# Nanobody side chains at a nucleotidyltransferase interface

The target is a bacterial nucleotidyltransferase: MNERPTDFAGLLKQLLDTGVEFILVGGLAGNVHGAARATYDVDIVYRRTPDNLRRLTDALAPLQPYLRGAPPGLPFVLDVETLARGLNFTLRTTLGDLDLLGEVTGGGTFDALVSDTIGITLFGVECRCVSLETLIRLKQAAGRPKDLEALAELEAMYEEQDRA

The starting binder is a nanobody, numbered sequentially along its chain: EVQLVESGGGLVQPGRSLTLSCAASGFTYDILQDGWYRQAPGKQRELVAAIDQYGTKYADSVKGRFTISRDNAKNSIYLQMNSLRPEDTALYYCARVYFDDDGGIEFVWGQGTQVTVSS

This is the structural model for those sequences.
């Protein structure tokens, strides 16, 4: 699975250079807020407007996106029609693993989350990331074992932030 | 829940033909792709043929001999196998890729049907 490190900077730069509207979530967002837990993929909430879906397909086309977990050799083309038909995509690319979320449990769509974000610089690129409070809410709502494992650290960080 | 059941496998002589059928049942919201895969003893499962809204695709080893088709009215997928060779001996699976009602992508497999081409 993880034979080569995910190129976080490369993935983020590819998306931003193409003008994709997205919000950083997941484990990398936790690292932005100071969590020490290791993360191996990029998770984003993407805006589902027609223009953004087009920009997203343009950004990903040179990265040879493949459905993570699909059998080897499954012919798959990530195009605007496929993005419009689906909602959430778990991808492997030449730059690493990338999860595209059209909606996130506990948080909704891009438009529902965008007011609960902060501007950040990560790996020399500027993007939007969910607030720590919102990230905790997303992890609580998701309820997967890995999300529940991450919560204790995030909640401690949030309590420390409030006392400051 | 989607279920796939393969049929039509058997023992055949080299050079002969077989038609495999895959009957799908259960509710399917939006089919992205259907396909046939095979796994020979000691080998990894490999794509044989796939069909989607843009057309068909075949493994190089079967091009010109095998044909995939889909009958949406019968919710069935077929694999016509002509000019069979001993190296086509394998357990053949059909697979469906579809969007579930939550917008995620699901993969479902049948149990498989054995094709044996005796030499």
């Amino acid at each position: 699975m993880n034979e080569r490190p995910t190129d976080f900077a490369g993935l983020l730069k590819q998306l931003l250079d193409t003008g994709v509207e997205f919000i950083l979530v997941g484990g990398l967002a936790g690292n932005v807020h100071g969590a020490a837990r290791a993360t191996y993929d990029v998770d984003i909430v993407y805006r589902r407007t027609p223009d953004n879906l087009r920009r997203l397909t343009d950004a990903l086309a040179p990265l040879q996106p493949y459905l993570r977990g699909a059998p080897p050799g499954l012919p798959f083309v990530l195009d605007v029609e496929t993005l419009a038909r689906g909602l959430n995509f778990t991808l492997r690319t030449t730059l690493g693993d990338l999860d595209l979320l059209g909606e996130v449990t506990g948080g909704g769509t891009f438009d529902a989350l965008v007011s609960d974000t902060i501007g950040i610089t990560l790996f020399g690129v500027e993007c939007r990331c969910v607030s720590l409070e919102t990230l905790i809410r997303l992890k609580q709502a998701a309820g997967r074992p890995k999300d529940l494992e991450a919560l204790a650290e995030l909640e401690a960080m949030y309590e420390e932030q409030d006392r400051a | 829940e989607v279920q796939l059941v393969e049929s039509g496998g058997g023992l055949v002589q080299p050079g002969r033909s077989l038609t495999l059928s895959c009957a799908a049942s259960g509710f399917t919201y939006d089919i992205l792709q259907d396909g046939w895969y095979r796994q020979a003893p000691g080998k990894q499962r490999e794509l044989v043929a796939a069909i989607d809204q843009y057309g068909t695709k075949y493994a190089d080893s079967v091009k010109g001999r095998f044909t995939i088709s889909r009958d949406n009215a019968k919710n069935s997928i077929y694999l016509q196998m002509n000019s069979l060779r001993p190296e086509d001996t394998a357990l053949y699976y059909c697979a469906r890729v579809y969007f579930d009602d939550d917008g995620g992508i699901e993969f479902v497999w049948g149990q498989g049907t054995q094709v044996t081409v005796s030499s």

All structures and outcomes here are computed, with each verdict drawn from a predicted complex rather than a laboratory measurement.

## Around the target's Glu81 and Arg85

Which way does affinity for the target move with Phe99Tyr? Sharply downward, the prediction says. The binder's Phe99, in CDR3, rests against the target's Arg85, Gly86 and Phe89, whereas the mutant cannot be placed on the target with confidence. Tyrosine adds only a hydroxyl, so the site may lack either the room or a bonding partner for a polar tip.

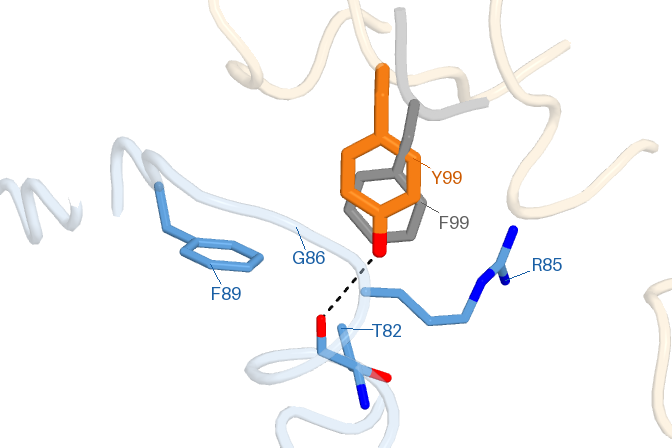
Phe99Tyr is shown with the old side chain in gray, the new one in orange, and the target's Thr82, Arg85, Gly86 and Phe89 in blue. In every panel, a dashed line is a polar contact in that particular model; the text goes by what most predictions agree on, which may be fewer bonds.

If the Ile31Asp mutant were made, would it lose grip on the target? Yes, its predicted grip loosens greatly. Ile31, in the binder's CDR1, hydrogen-bonds through its backbone to the target's Arg85. Aspartate could in principle make the same bond, yet no reliable complex emerges. The contacts do not explain this, though a charge in place of a hydrophobic side chain may unsettle the loop.

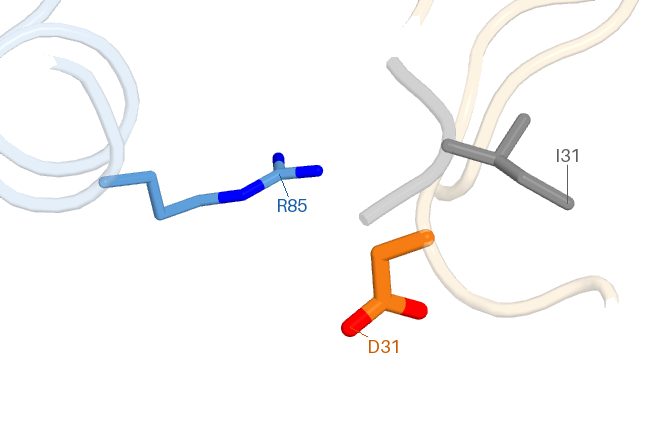
Ile31Asp is laid onto the earlier design's pose, beside the target's Arg85.

What would you anticipate for binding if you tried Tyr54Asp? Essentially no predicted change, so the starting design remains the running best. Tyr54, in the binder's CDR2, hydrogen-bonds to the target's Asp79 and Glu81. Aspartate gives up those bonds and puts a like charge near Asp79. Since neither seems costly, this position probably contributes little.

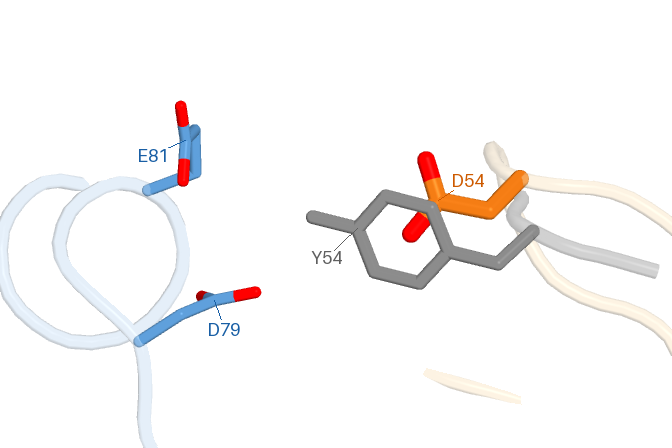
Tyr54Asp appears with the target's Asp79 and Glu81.

## CDR3 and CDR1, facing the target's Asn88 and Phe76

What is the expected outcome of Gly104Asn relative to the running best? Binding is likely much improved, and this mutant becomes the running best. The CDR3 glycine only grazes Asn88, on a target strand, while asparagine hydrogen-bonds to it. Amides can both donate and accept such bonds, making them natural partners. That gain appears to outweigh the lost packing between the binder's Gln33 and the target's Pro75.

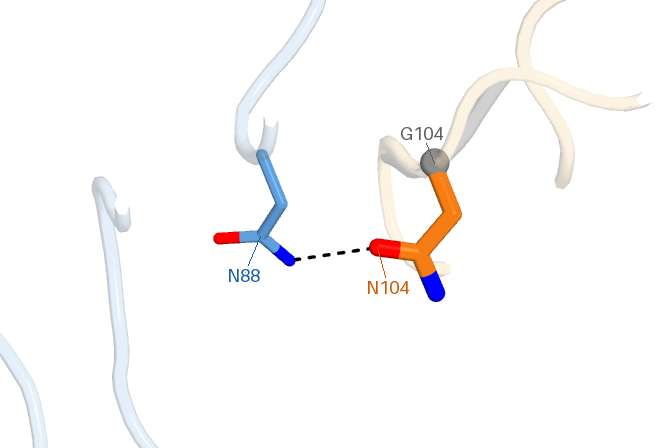
Gly104Asn is drawn beside the target's Asn88.

How does Leu32Asp fare compared with the running best? It fares worse in the prediction. The CDR1 leucine lies against the target's Phe76, whereas aspartate forms a salt bridge with the target's Arg85. Other contacts shift, and the binder's Gln53 loses its own hydrogen bond to that arginine. The charge pair seems a poor trade for hydrophobic contact with an aromatic ring.

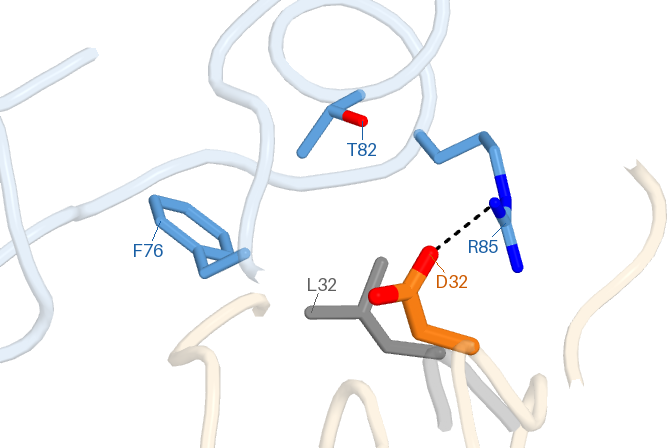
Leu32Asp is shown with the target's Phe76, Thr82 and Arg85.

In which direction does Asn104Leu move affinity? Far downward, as modelled. Leucine is close to asparagine in size and still touches the target's Asn88, but its side chain cannot hydrogen-bond. The binder's neighbouring Gly103 also loses its backbone bond to Asn88, and new bonds from CDR2 to the target's Glu81 do not compensate. Polar pairing, more than filling space, appears to matter here.

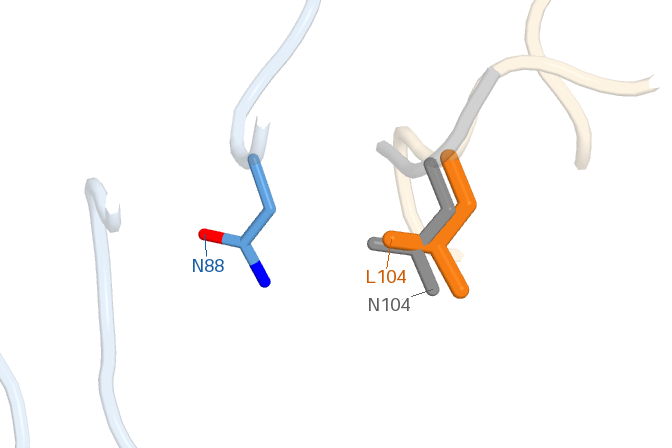
Asn104Leu appears next to the target's Asn88.

Would a Phe99Ser mutant lose grip on the target? Yes, its grip is predicted to loosen severely. Serine removes the CDR3 ring that covers the target's Arg85, Gly86 and Phe89, and the binder no longer finds a convincing position. Taken with the tyrosine result, this suggests that the site needs a side chain both large and nonpolar.

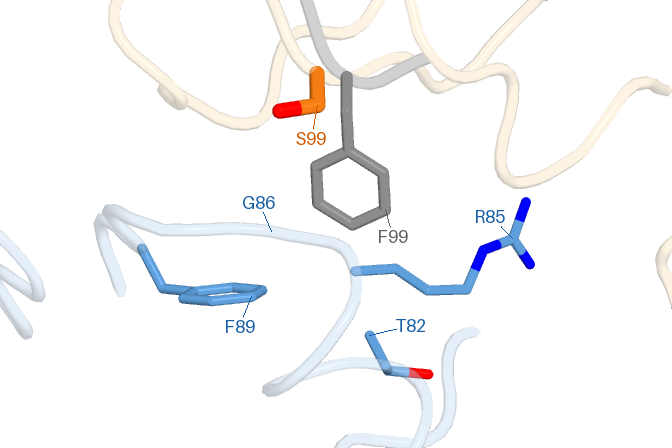
Phe99Ser is drawn with the target's Thr82, Arg85, Gly86 and Phe89.

If you tried Gly103Tyr, what would you expect for binding? A large predicted decline. This CDR3 glycine forms backbone-to-backbone hydrogen bonds with the target's Leu87 and Asn88. Tyrosine leans on the target's Gly86 and Leu87 but keeps only the Leu87 bond, and some packing on the target's Pro71, Leu74 and Pro75 disappears too. Full backbone pairing may depend on glycine's small size or flexibility.

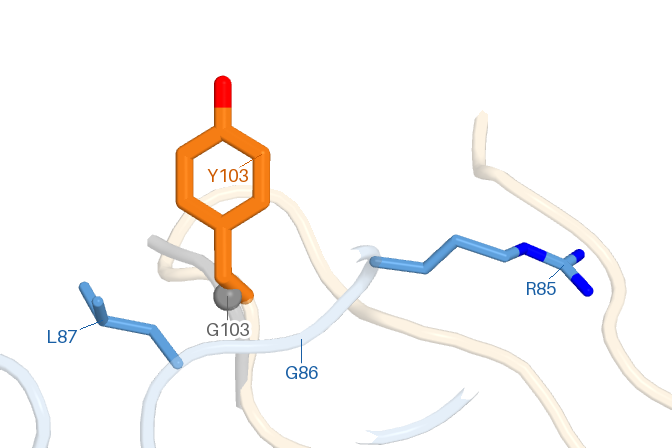
Gly103Tyr is shown with the target's Arg85, Gly86 and Leu87.

How is Leu32Ile expected to bind relative to the running best? Binding is likely impaired. Isoleucine is just as hydrophobic but branches nearer the backbone. It gives up the target's Phe76 and merely brushes Arg85, while the binder's Phe107 loses contact with the target's Leu67 and Gly69. Both swaps at position 32 forfeit Phe76, which suggests that leucine's shape matters for reaching it.

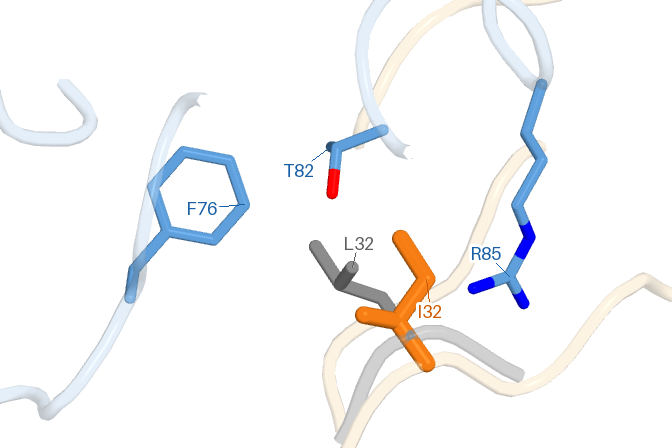
Leu32Ile appears with the target's Phe76, Thr82 and Arg85.

## Along the target's loop from Leu67 to Phe76

How does Gln33Ala compare with the running best? It is predicted to bind better, and the swap is carried forward alongside Gly104Asn. The CDR1 glutamine touches the target's Leu74 and hydrogen-bonds to the backbone of Pro75, whereas alanine hardly reaches Leu74. However, new hydrogen bonds link the binder's Tyr37 to the target backbone at Pro71 and Pro72, and the binder's Lys57 to it at Gly73. A smaller residue plausibly lets this loop settle closer.

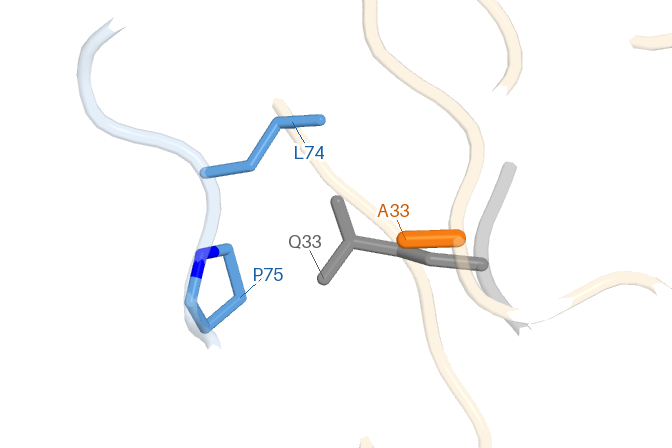
Gln33Ala is drawn with the target's Leu74 and Pro75.

Where does affinity go with Ile105Leu? In the prediction it stays about where it is, and the swap is not kept. The CDR3 isoleucine sits against the target's Leu67 and Phe89. Leucine preserves both contacts and adds the target's Phe76, with no evident benefit. This hydrophobic patch seems to accept either branching pattern.

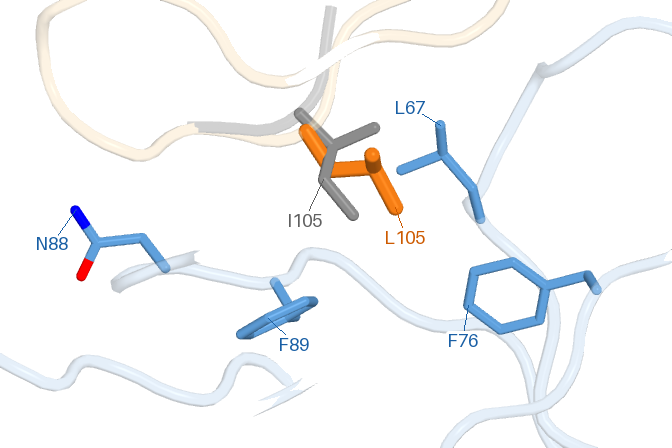
Ile105Leu is shown with the target's Leu67, Phe76, Asn88 and Phe89.

If Val97Gly were made, would the binder lose grip? No, its modelled grip tightens, making this the running best. The CDR3 valine rests on the target's Pro71, while glycine scarcely meets Leu74. Around it, the binder's Ala33 and Phe107 now pack against that leucine, and the binder's Tyr37 trades packing on it for a hydrogen bond to its backbone. Removing bulk again appears to help neighbours engage the loop.

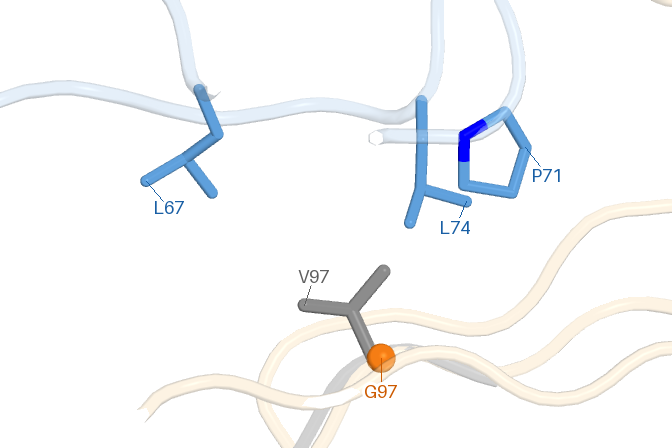
Val97Gly appears with the target's Leu67, Pro71 and Leu74.

## Across the CDRs, from the target's helix to its loops

What outcome is expected for Gln53Arg against the running best? Binding is likely comparable, so glutamine stays. In CDR2, it hydrogen-bonds to Arg85 on the target's helix. Arginine lies against both Glu81 and Arg85 there, forming a salt bridge with the first while bringing positive charge close to the second. Attraction and repulsion may roughly cancel.

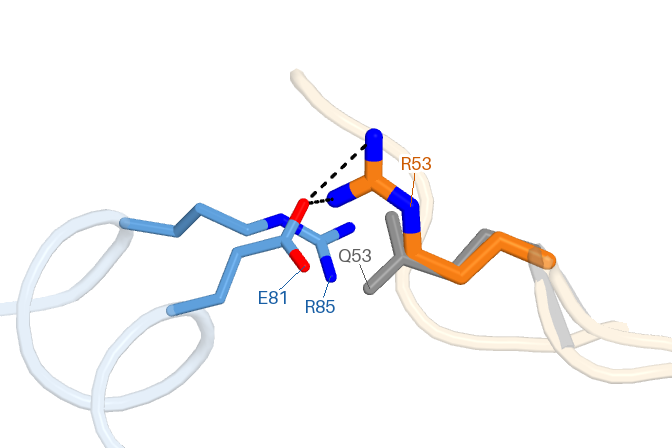
Gln53Arg is drawn with the target's Glu81 and Arg85.

What would you anticipate from trying Gly35Lys? A steep decline in predicted binding. The CDR1 glycine makes only glancing contact with the target's Leu74, and the lysine mutant yields no trustworthy binding arrangement. A long, charged side chain probably intrudes on the space that the target loop occupies.

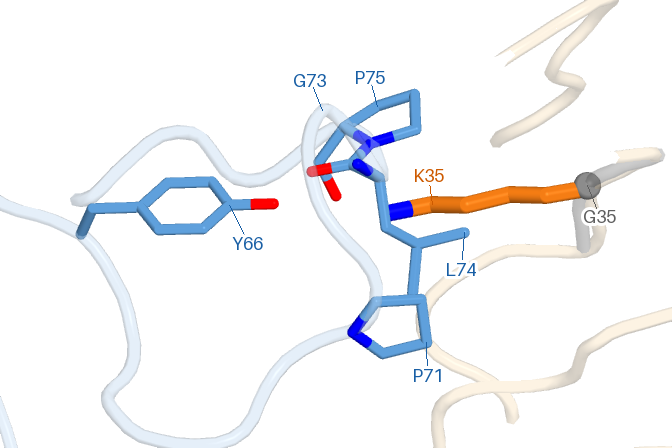
Gly35Lys is laid onto the earlier design's pose, with the target's Tyr66, Pro71, Gly73, Leu74 and Pro75.

How does Gly103Val fare against the target? Worse than the running best, as computed. Valine touches the target's Gly86 and retains the backbone bond to Leu87, but loses the one to Asn88. Tyrosine breaks the same bond, which supports the idea that side-chain packing here cannot replace backbone pairing.

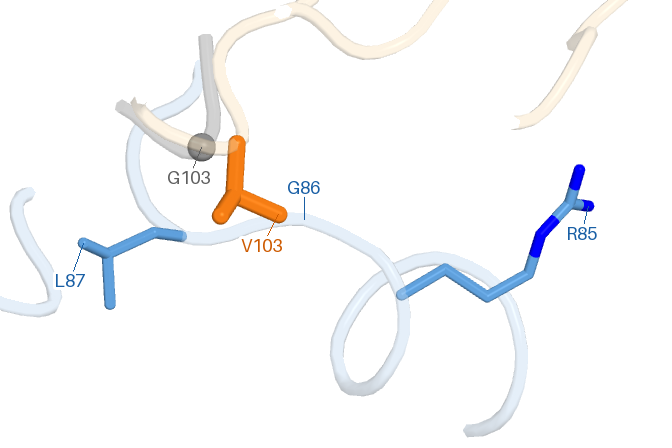
Gly103Val is shown with the target's Arg85, Gly86 and Leu87.

Which way does Ala50Tyr shift affinity? Strongly downward in the prediction. The CDR2 alanine nestles against the target's Pro75, and tyrosine keeps that contact. Yet the binder's Leu32 parts from the target's Phe76, and the binder's Tyr37 and Lys57 lose their bonds to the target backbone at Pro71 and Gly73, respectively. The large ring probably pushes the loop out of place.

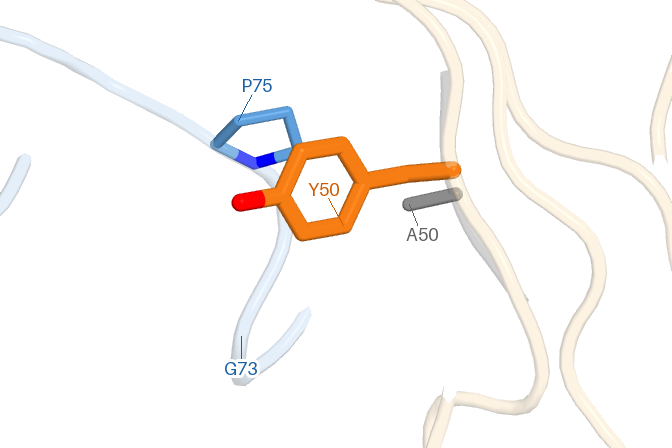
Ala50Tyr appears with the target's Gly73 and Pro75.

Would the binder lose grip with Ala50Leu? Yes, its predicted grip loosens greatly. Leucine reaches the target's Leu74 as well as Pro75, but the binder loses Leu32's packing on Phe76, Ala33's packing on Leu74 and Tyr37's bond to the Pro71 backbone. With aromatic and aliphatic replacements both faring badly, size is the likely problem.

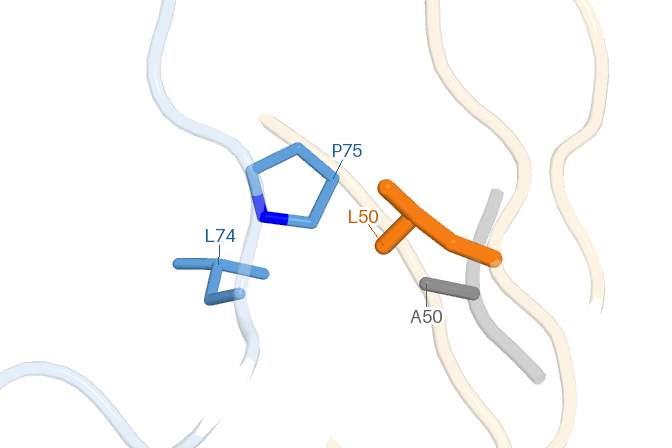
Ala50Leu is drawn with the target's Leu74 and Pro75.

## The whole interface

The best design overall carries Gln33Ala + Val97Gly + Gly104Asn and is predicted, with a confidently modelled interface, to bind far better than the start: EVQLVESGGGLVQPGRSLTLSCAASGFTYDILADGWYRQAPGKQRELVAAIDQYGTKYADSVKGRFTISRDNAKNSIYLQMNSLRPEDTALYYCARGYFDDDGNIEFVWGQGTQVTVSS

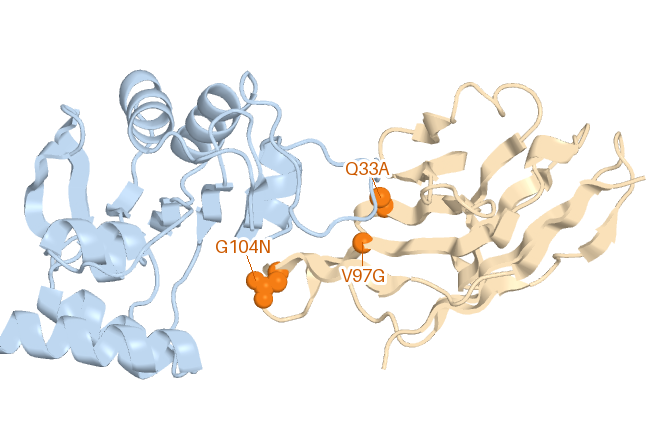
The final complex shows the target in pale blue and the binder in pale orange, with side chains that differ from the start as orange spheres.

What does this target want from a binder? Along the target's Arg85 to Phe89, the predictions favor a CDR3 with phenylalanine at 99 for packing, glycine at 103 for backbone pairing and asparagine at 104 for hydrogen bonding. Either isoleucine or leucine serves at 105. They also favor leucine at binder position 32, against the target's Phe76, while positions 53 and 54 tolerate the swaps tried.

At the target's Pro71 to Pro75 loop, the predictions favor room: alanine at binder positions 33 and 50 and glycine at 35 and 97, with the binder's Tyr37 and Lys57 bonding to the loop's backbone. They argue against bulk at binder positions 35, 50 and 103, aspartate at 31 or 32, a polar group at 99, and a hydrophobic replacement for the amide at 104.